User: The site on FidL, from Providencia, is mostly β-strand, with hydrophobic side chains and exposed backbone groups bordered by charged loops. How does a minibinder cover the oily parts while giving the polar groups partners?

The target sequence is: MAIAVASFYFFHSKYSIPNNCHGVINFTNNEAEEELIYGRVSVIYHLVNDNKYIVNEYGTVHNNNKSYTMDRVLTLTIQGKTKDDAIIFKKGKVELNATDNVPPDISAYLAGNHDLLFYKFTLLKDNLWSISDVKRVVFVCQSE

The starting binder is: MIVTIEYDGEVVNEVSFELPVDEEVAEKLVEIQKALARANGDDNRTYKIETDDEGITIKIKKN

A model of the two together, with the target as the first chain:
């Protein structure tokens, strides 16, 4: 019965989010007296088991005329949804791959201290998505 | 195209794609940001879209 199978998949796909989404983010932090931190990082979201994103981050981070490789995996586990259709993610442990040599203090600065993330995914056009938090659009990415 | 989002003169996000420049993307992003601002009671902002051959820039400034 094709109808029963389709219904089963619809019930398990209760979040309107892409199976994958990728982009390259350029960032600059101009904290004046402390230091300039900037980078170019490829970010790829992969949805696993319809309940979490595995986020691969690969690129270059610069600080004080030094250059580092970022090469790491972050897990965002879906906890639920707000009334405004923002998805609640629990930020998991960051796992560093062998080539990641970003110093721990820079990693902590870039990661922030938030355990929960509130992201709303909006399809812009075709396969282009925006990701926003409660205040602003924070990422734009392309799905396959 | 390159999509750039500036808040109060500072670039917050700059993301690159292998897609042609599309002003409709800029318009939709501005509408999303306006909706977020309304939900937060932050309606006192100016929004500008700048487009060139390489990308789009969305400039958001507090009035």

Reply: The starting design lays a strand and a helix against the site, combining hydrophobic packing with hydrogen bonds to the target's backbone. Every structure and binding outcome here is computed, and none is measured. Each mutant is compared with the incumbent, the best design so far.

User: Binder R45, on the third strand, makes no lasting contact with FidL. Does R45→Y weaken or strengthen binding?

Reply: Neither; predicted binding is steady. The tyrosine also finds no partner, which probably explains the indifference. The starting design remains the incumbent.

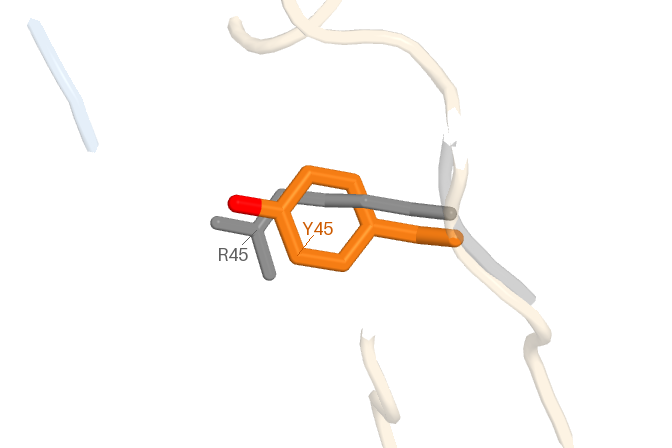
R45→Y, with the old side chain gray and the new one orange; target residues, blue in these close-ups, are too distant to appear here. In every panel, a dashed line is a polar contact in that particular model; a bond that most other predictions lack is treated as absent in the text.

User: Binder I32, on the helix, rests against target T122. True or false: I32→Y would cost some binding.

Reply: True, predicted binding drops, so I32 stays. The tyrosine hydrogen-bonds to target S132 and touches target V137, but binder L29 loses its own contact with V137. The larger ring may disturb its neighbour's packing by more than a hydrogen bond repays.

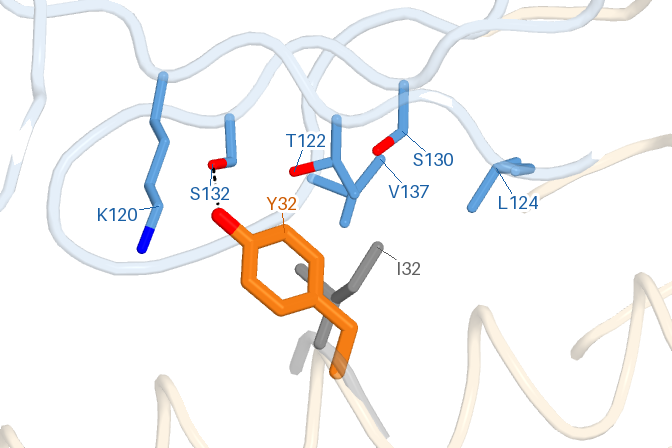
I32→Y among target residues including T122, S132 and V137.

User: Binder K28 lies against target L124 and hydrogen-bonds to its backbone. How would you characterise the impact of K28→W on the bound state?

Reply: The modelled bound state is destabilised, and K28 is kept. Tryptophan only grazes target L124, the hydrogen bond disappears, and binder L19 loses target L128. A rigid ring probably cannot reach the backbone as the flexible lysine does.

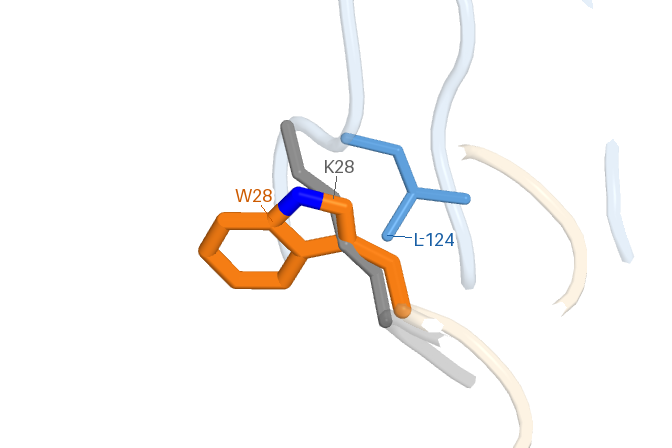
K28→W beside target L124.

User: Binder L29 reaches from the helix to target L124, V137 and V140. Does L29→E weaken or strengthen binding?

Reply: It greatly weakens predicted binding, so L29 stays. No reliable bound arrangement emerges, leaving no new contacts to describe. Burying a carboxylate among three hydrocarbon side chains would strip away its water without compensation, which is the likely problem.

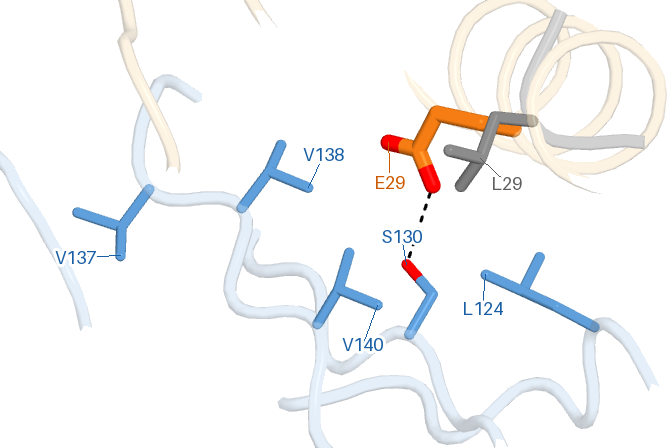
L29→E with target residues including L124, V137 and V140.

User: Binder V15, on the second strand, touches target G23 and F139. True or false: V15→A would cost some binding.

Reply: False; binding is predicted to be retained, though the incumbent is unchanged. Alanine merely brushes target V24 and V140, suggesting that the valine's packing contributes little.

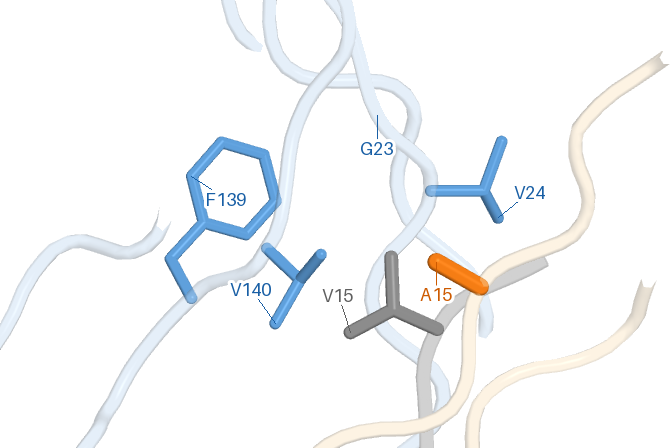
V15→A near target G23, V24, F139 and V140.

User: Binder L36, on the helix, lies along target K135 and R136. What does L36→F do to the bound state?

Reply: It is predicted to destabilise it, and L36 remains. Phenylalanine meets target S132 and V134 instead. Lysine and arginine have long hydrocarbon stems beneath their charges, and leucine may fit against those better than a flat ring does.

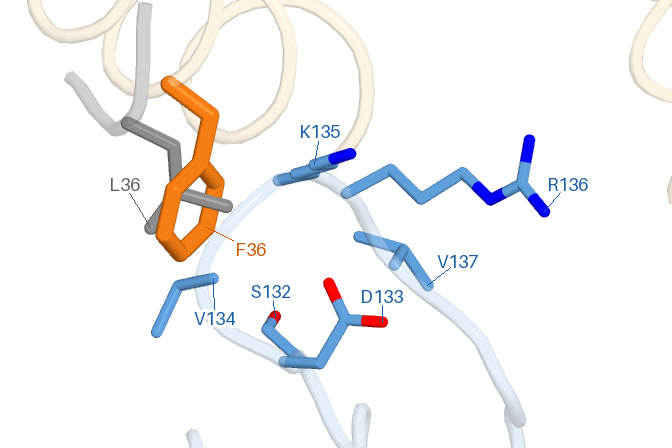
L36→F beside the target stretch from S132 to V137.

User: Binder F17 contacts target L128, V140, C141 and Q142, while binder I32 touches target T122. Do F17→I and I32→F together weaken or strengthen binding?

Reply: They weaken predicted binding severely, and neither is adopted. The mutant cannot be placed on FidL with confidence. Removing a broadly packed ring from the strand could hurt, as could crowding the helix with a new one, but this pair cannot separate the effects.

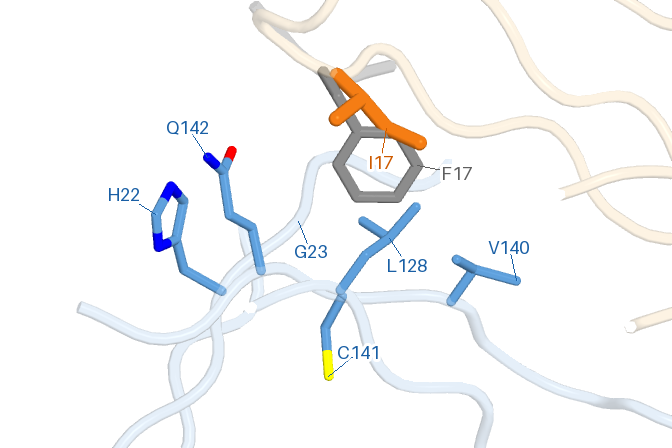
F17→I, with the mutant laid onto the earlier design's pose, near target L128, V140, C141 and Q142.

User: Return to binder V15, against target G23 and F139. True or false: V15→P would cost some binding.

Reply: False; it gains predicted binding and becomes the incumbent. Proline only skims target N26, while binder P20 gains contact with target Q142. Since alanine gives up the same packing without benefit, proline's constrained backbone may be what matters, perhaps settling the strand into a different alignment along FidL.

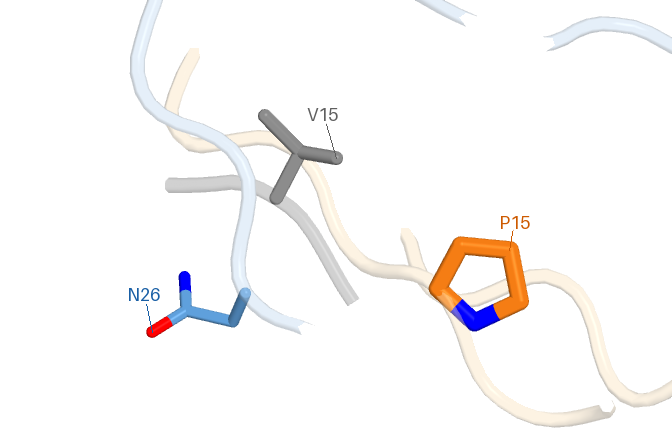
V15→P near target N26, with the old binder laid onto the new pose.

User: In this incumbent, binder E14 lightly touches target N26 and T28. How does E14→Y affect the bound state?

Reply: The computed bound state is about as stable as before, so E14 stays. Tyrosine makes only glancing contact with target N26 and F27. Neither side chain seems engaged enough for its chemistry to matter much.

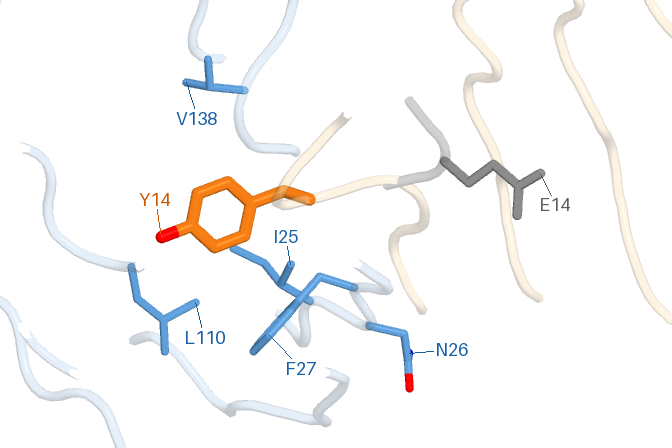
E14→Y near target I25, N26 and F27, with the old binder laid onto the new pose.

User: Binder F17 now sits against target I25, V138, F139 and V140. Does F17→V weaken or strengthen binding?

Reply: It sharply weakens predicted binding, and F17 is kept. Valine holds no stable contact, and binder Q33 loses its packing against target V137 while gaining a hydrogen bond to the backbone of target K135. Valine is hydrophobic but apparently too short to reach the patch that the ring covers.

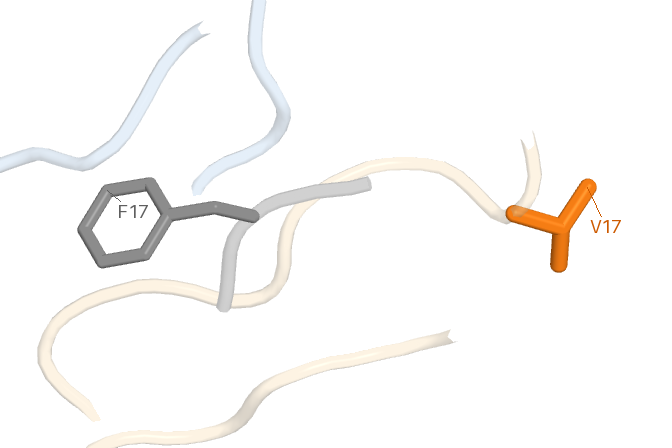
F17→V, with the old binder laid onto the new pose and no target residue close enough to draw.

User: Binder V11, in a loop, leans on target E31. True or false: V11→K would cost some binding.

Reply: False; predicted binding improves, and K11 joins P15 in the incumbent. Lysine just brushes target N30 and E31, while binder V12 gains contact with target R136 and binder P15 with target I25. A positive charge plausibly suits the nearby glutamate, although no salt bridge appears and the neighbours may supply the gain.

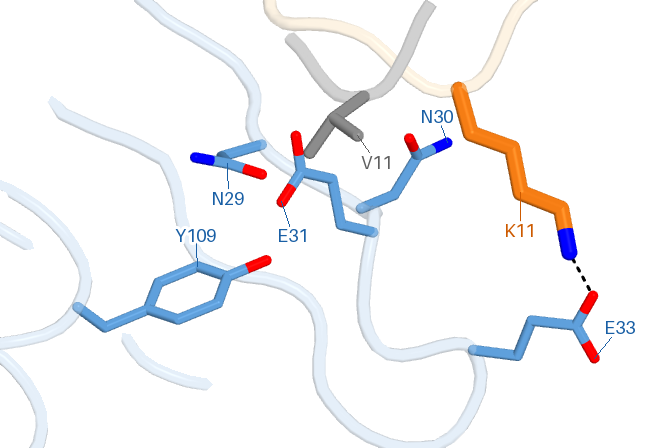
V11→K near target N29, N30, E31, E33 and Y109.

User: Binder L19, in the loop after the second strand, contacts target L128, V140 and C141. How would you characterise the impact of L19→Y?

Reply: The modelled bound state is strongly destabilised, so the incumbent stands. Tyrosine keeps target L128 and V140 but loses C141, and binder V12 parts from target R136. The long, polar-tipped ring may be too bulky here, shifting the binder.

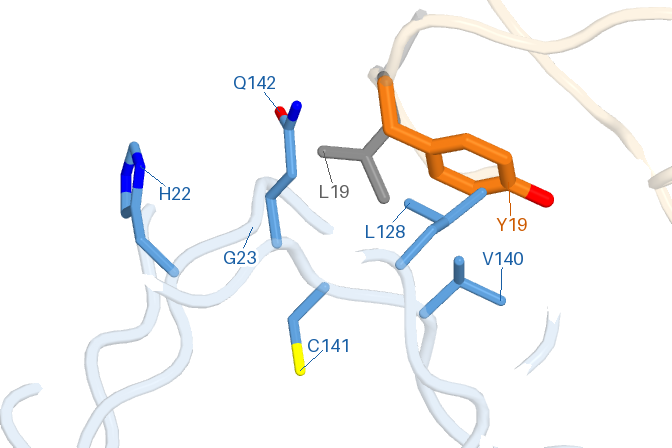
L19→Y among target residues including L128, V140 and C141.

User: Binder Q33, on the helix, touches target R136 and V137 and hydrogen-bonds to the latter's backbone. Does Q33→D weaken or strengthen binding?

Reply: Neither; predicted binding holds, and Q33 stays. Aspartate scarcely reaches target K135, binder F17 loses target V137, and binder L36 loses target V134. The contacts do not explain why these losses are tolerated.

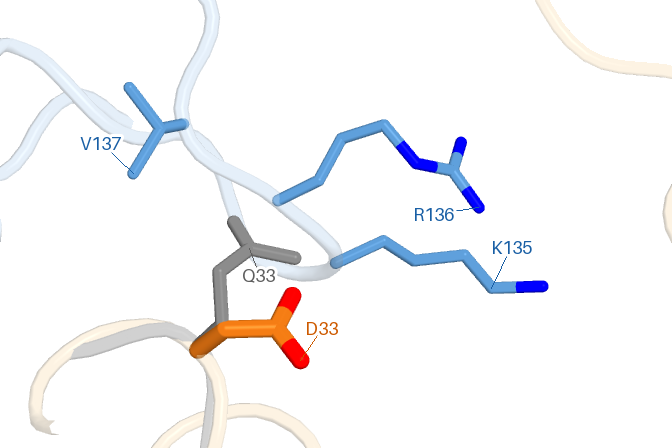
Q33→D beside target K135, R136 and V137.

User: Binder E24, on the helix, forms a salt bridge with target K125. True or false: E24→Y would cost some binding.

Reply: True, some predicted binding is lost, so E24 is retained. Tyrosine lies against target K125 without pairing its charge, and binder K28 loses both its packing and its hydrogen bond with target L124. The salt bridge may help seat this end of the helix.

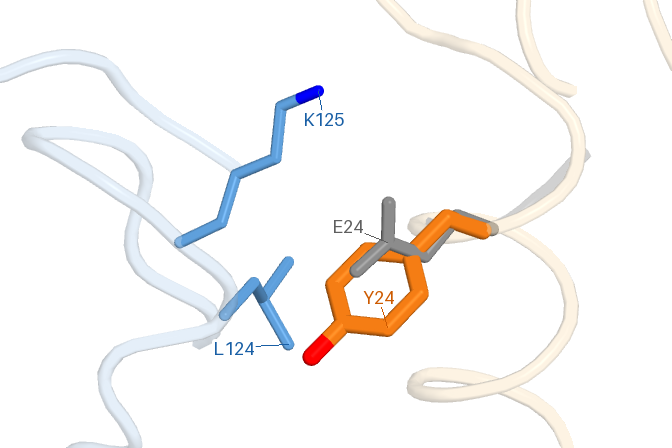
E24→Y beside target L124 and K125.

User: Binder N13 hydrogen-bonds to the backbone of target T28, and binder L19 contacts target L128, V140 and C141. What do N13→L and L19→V together do to the bound state?

Reply: They are predicted to stabilise it, and both enter the incumbent. Binder L13 nestles against target N29, Y109 and L110, while binder V19 keeps target L128 and V140. Binder I5 loses target V137. The leucine may bury enough hydrophobic surface to outweigh the lost hydrogen bond, and compact valine may fit where tyrosine does not, but neither substitution can be credited alone.

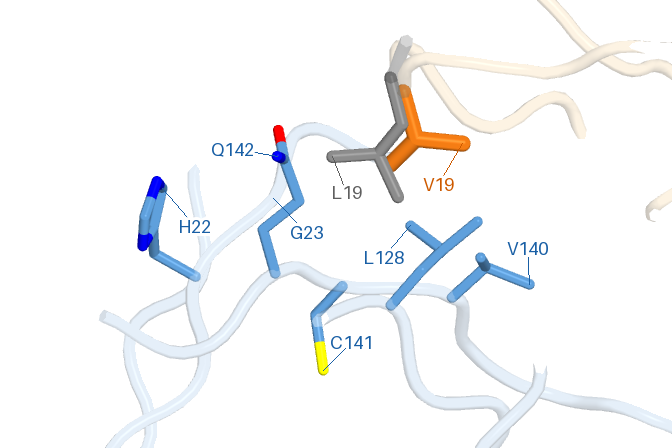
L19→V among target residues including L128, V140 and C141.

User: Binder L29 touches target L124, V137 and V140, and binder I32 touches target T122 and V137. Do L29→F and I32→L together weaken or strengthen binding?

Reply: They weaken predicted binding by a wide margin, and neither is kept. Binder F29 loses target L124 and binder L32 loses target T122, though their other contacts persist. Binder F17 also loses target V137, and binder Q33 stops packing against target R136 and V137. Both replacements are hydrophobic, so shape is the likely issue, but either could be responsible.

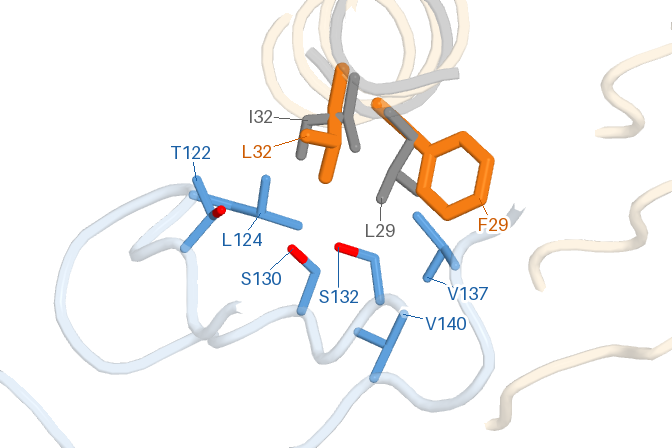
L29→F and I32→L with target residues including T122, L124, V137 and V140.

User: Binder K11 now rests against target E31. True or false: K11→L would cost some binding.

Reply: True, predicted binding falls, and K11 stays. Leucine contacts target R136 and hydrogen-bonds through its backbone to target N30. Binder V12 gains a backbone pairing with target N30 and contact with target Y109, and binder I5 regains target V137. However, target R136 loses its salt bridge with binder E10 and its contact with binder V12, and binder E14 leaves target N30. The loop seems to trade favourable charge interactions for less useful contacts.

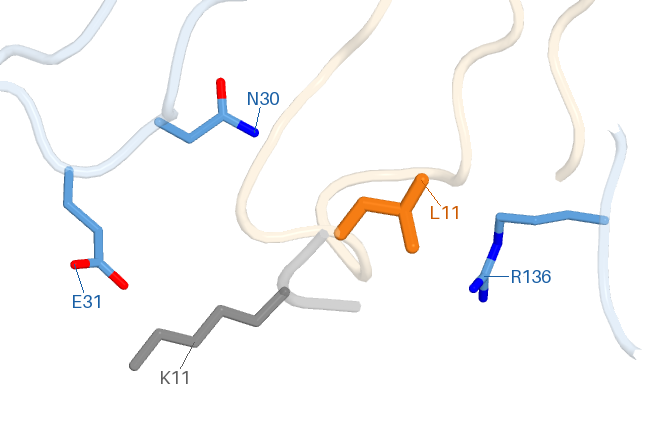
K11→L near target N30, E31 and R136.

User: Which design comes out best overall?

Reply: The one carrying V11→K, N13→L, V15→P and L19→V. It ranks far above the start in predicted binding, and its interface is modelled with confidence.

Its sequence is: MIVTIEYDGEKVLEPSFEVPVDEEVAEKLVEIQKALARANGDDNRTYKIETDDEGITIKIKKN

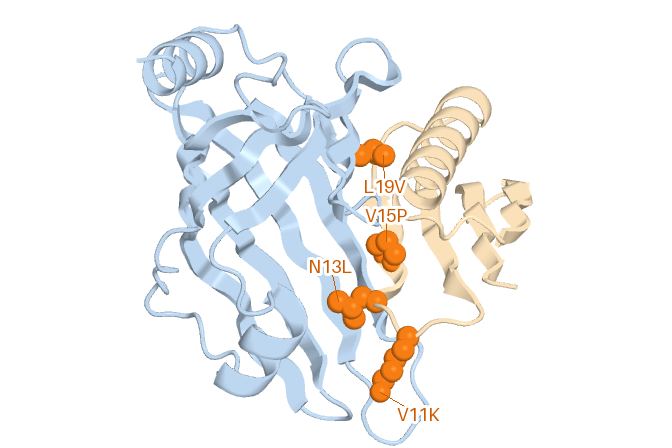
The whole final complex, with the target pale blue, the binder pale orange and the side chains that differ from the start as orange spheres.

User: What does this target want from a binder?

Reply: The predictions favour a closely fitted hydrophobic centre. Binder F17 spreads a large ring over target I25 and V137 to V140, while aliphatic L29, I32 and L36 line the binder's helix. Alongside, binder E14 and its strand neighbours S16 and E18 pair backbone to backbone with target T28, N26 and V24. Proline is favoured at binder position 15, as is the combination of leucine at 13 and valine at 19.

At the rim, the predictions favour charged side chains with suitable partners: binder K11 near target E31, binder E24 against target K125, and binder K28 reaching the backbone of target L124. Binder positions 14, 33 and 45 tolerate the replacements tried.

On the binder, the predictions argue against a buried charge at 29, a short side chain at 17, a hydrophobic one at 11, and aromatic rings at 19, 24, 28, 32 or 36.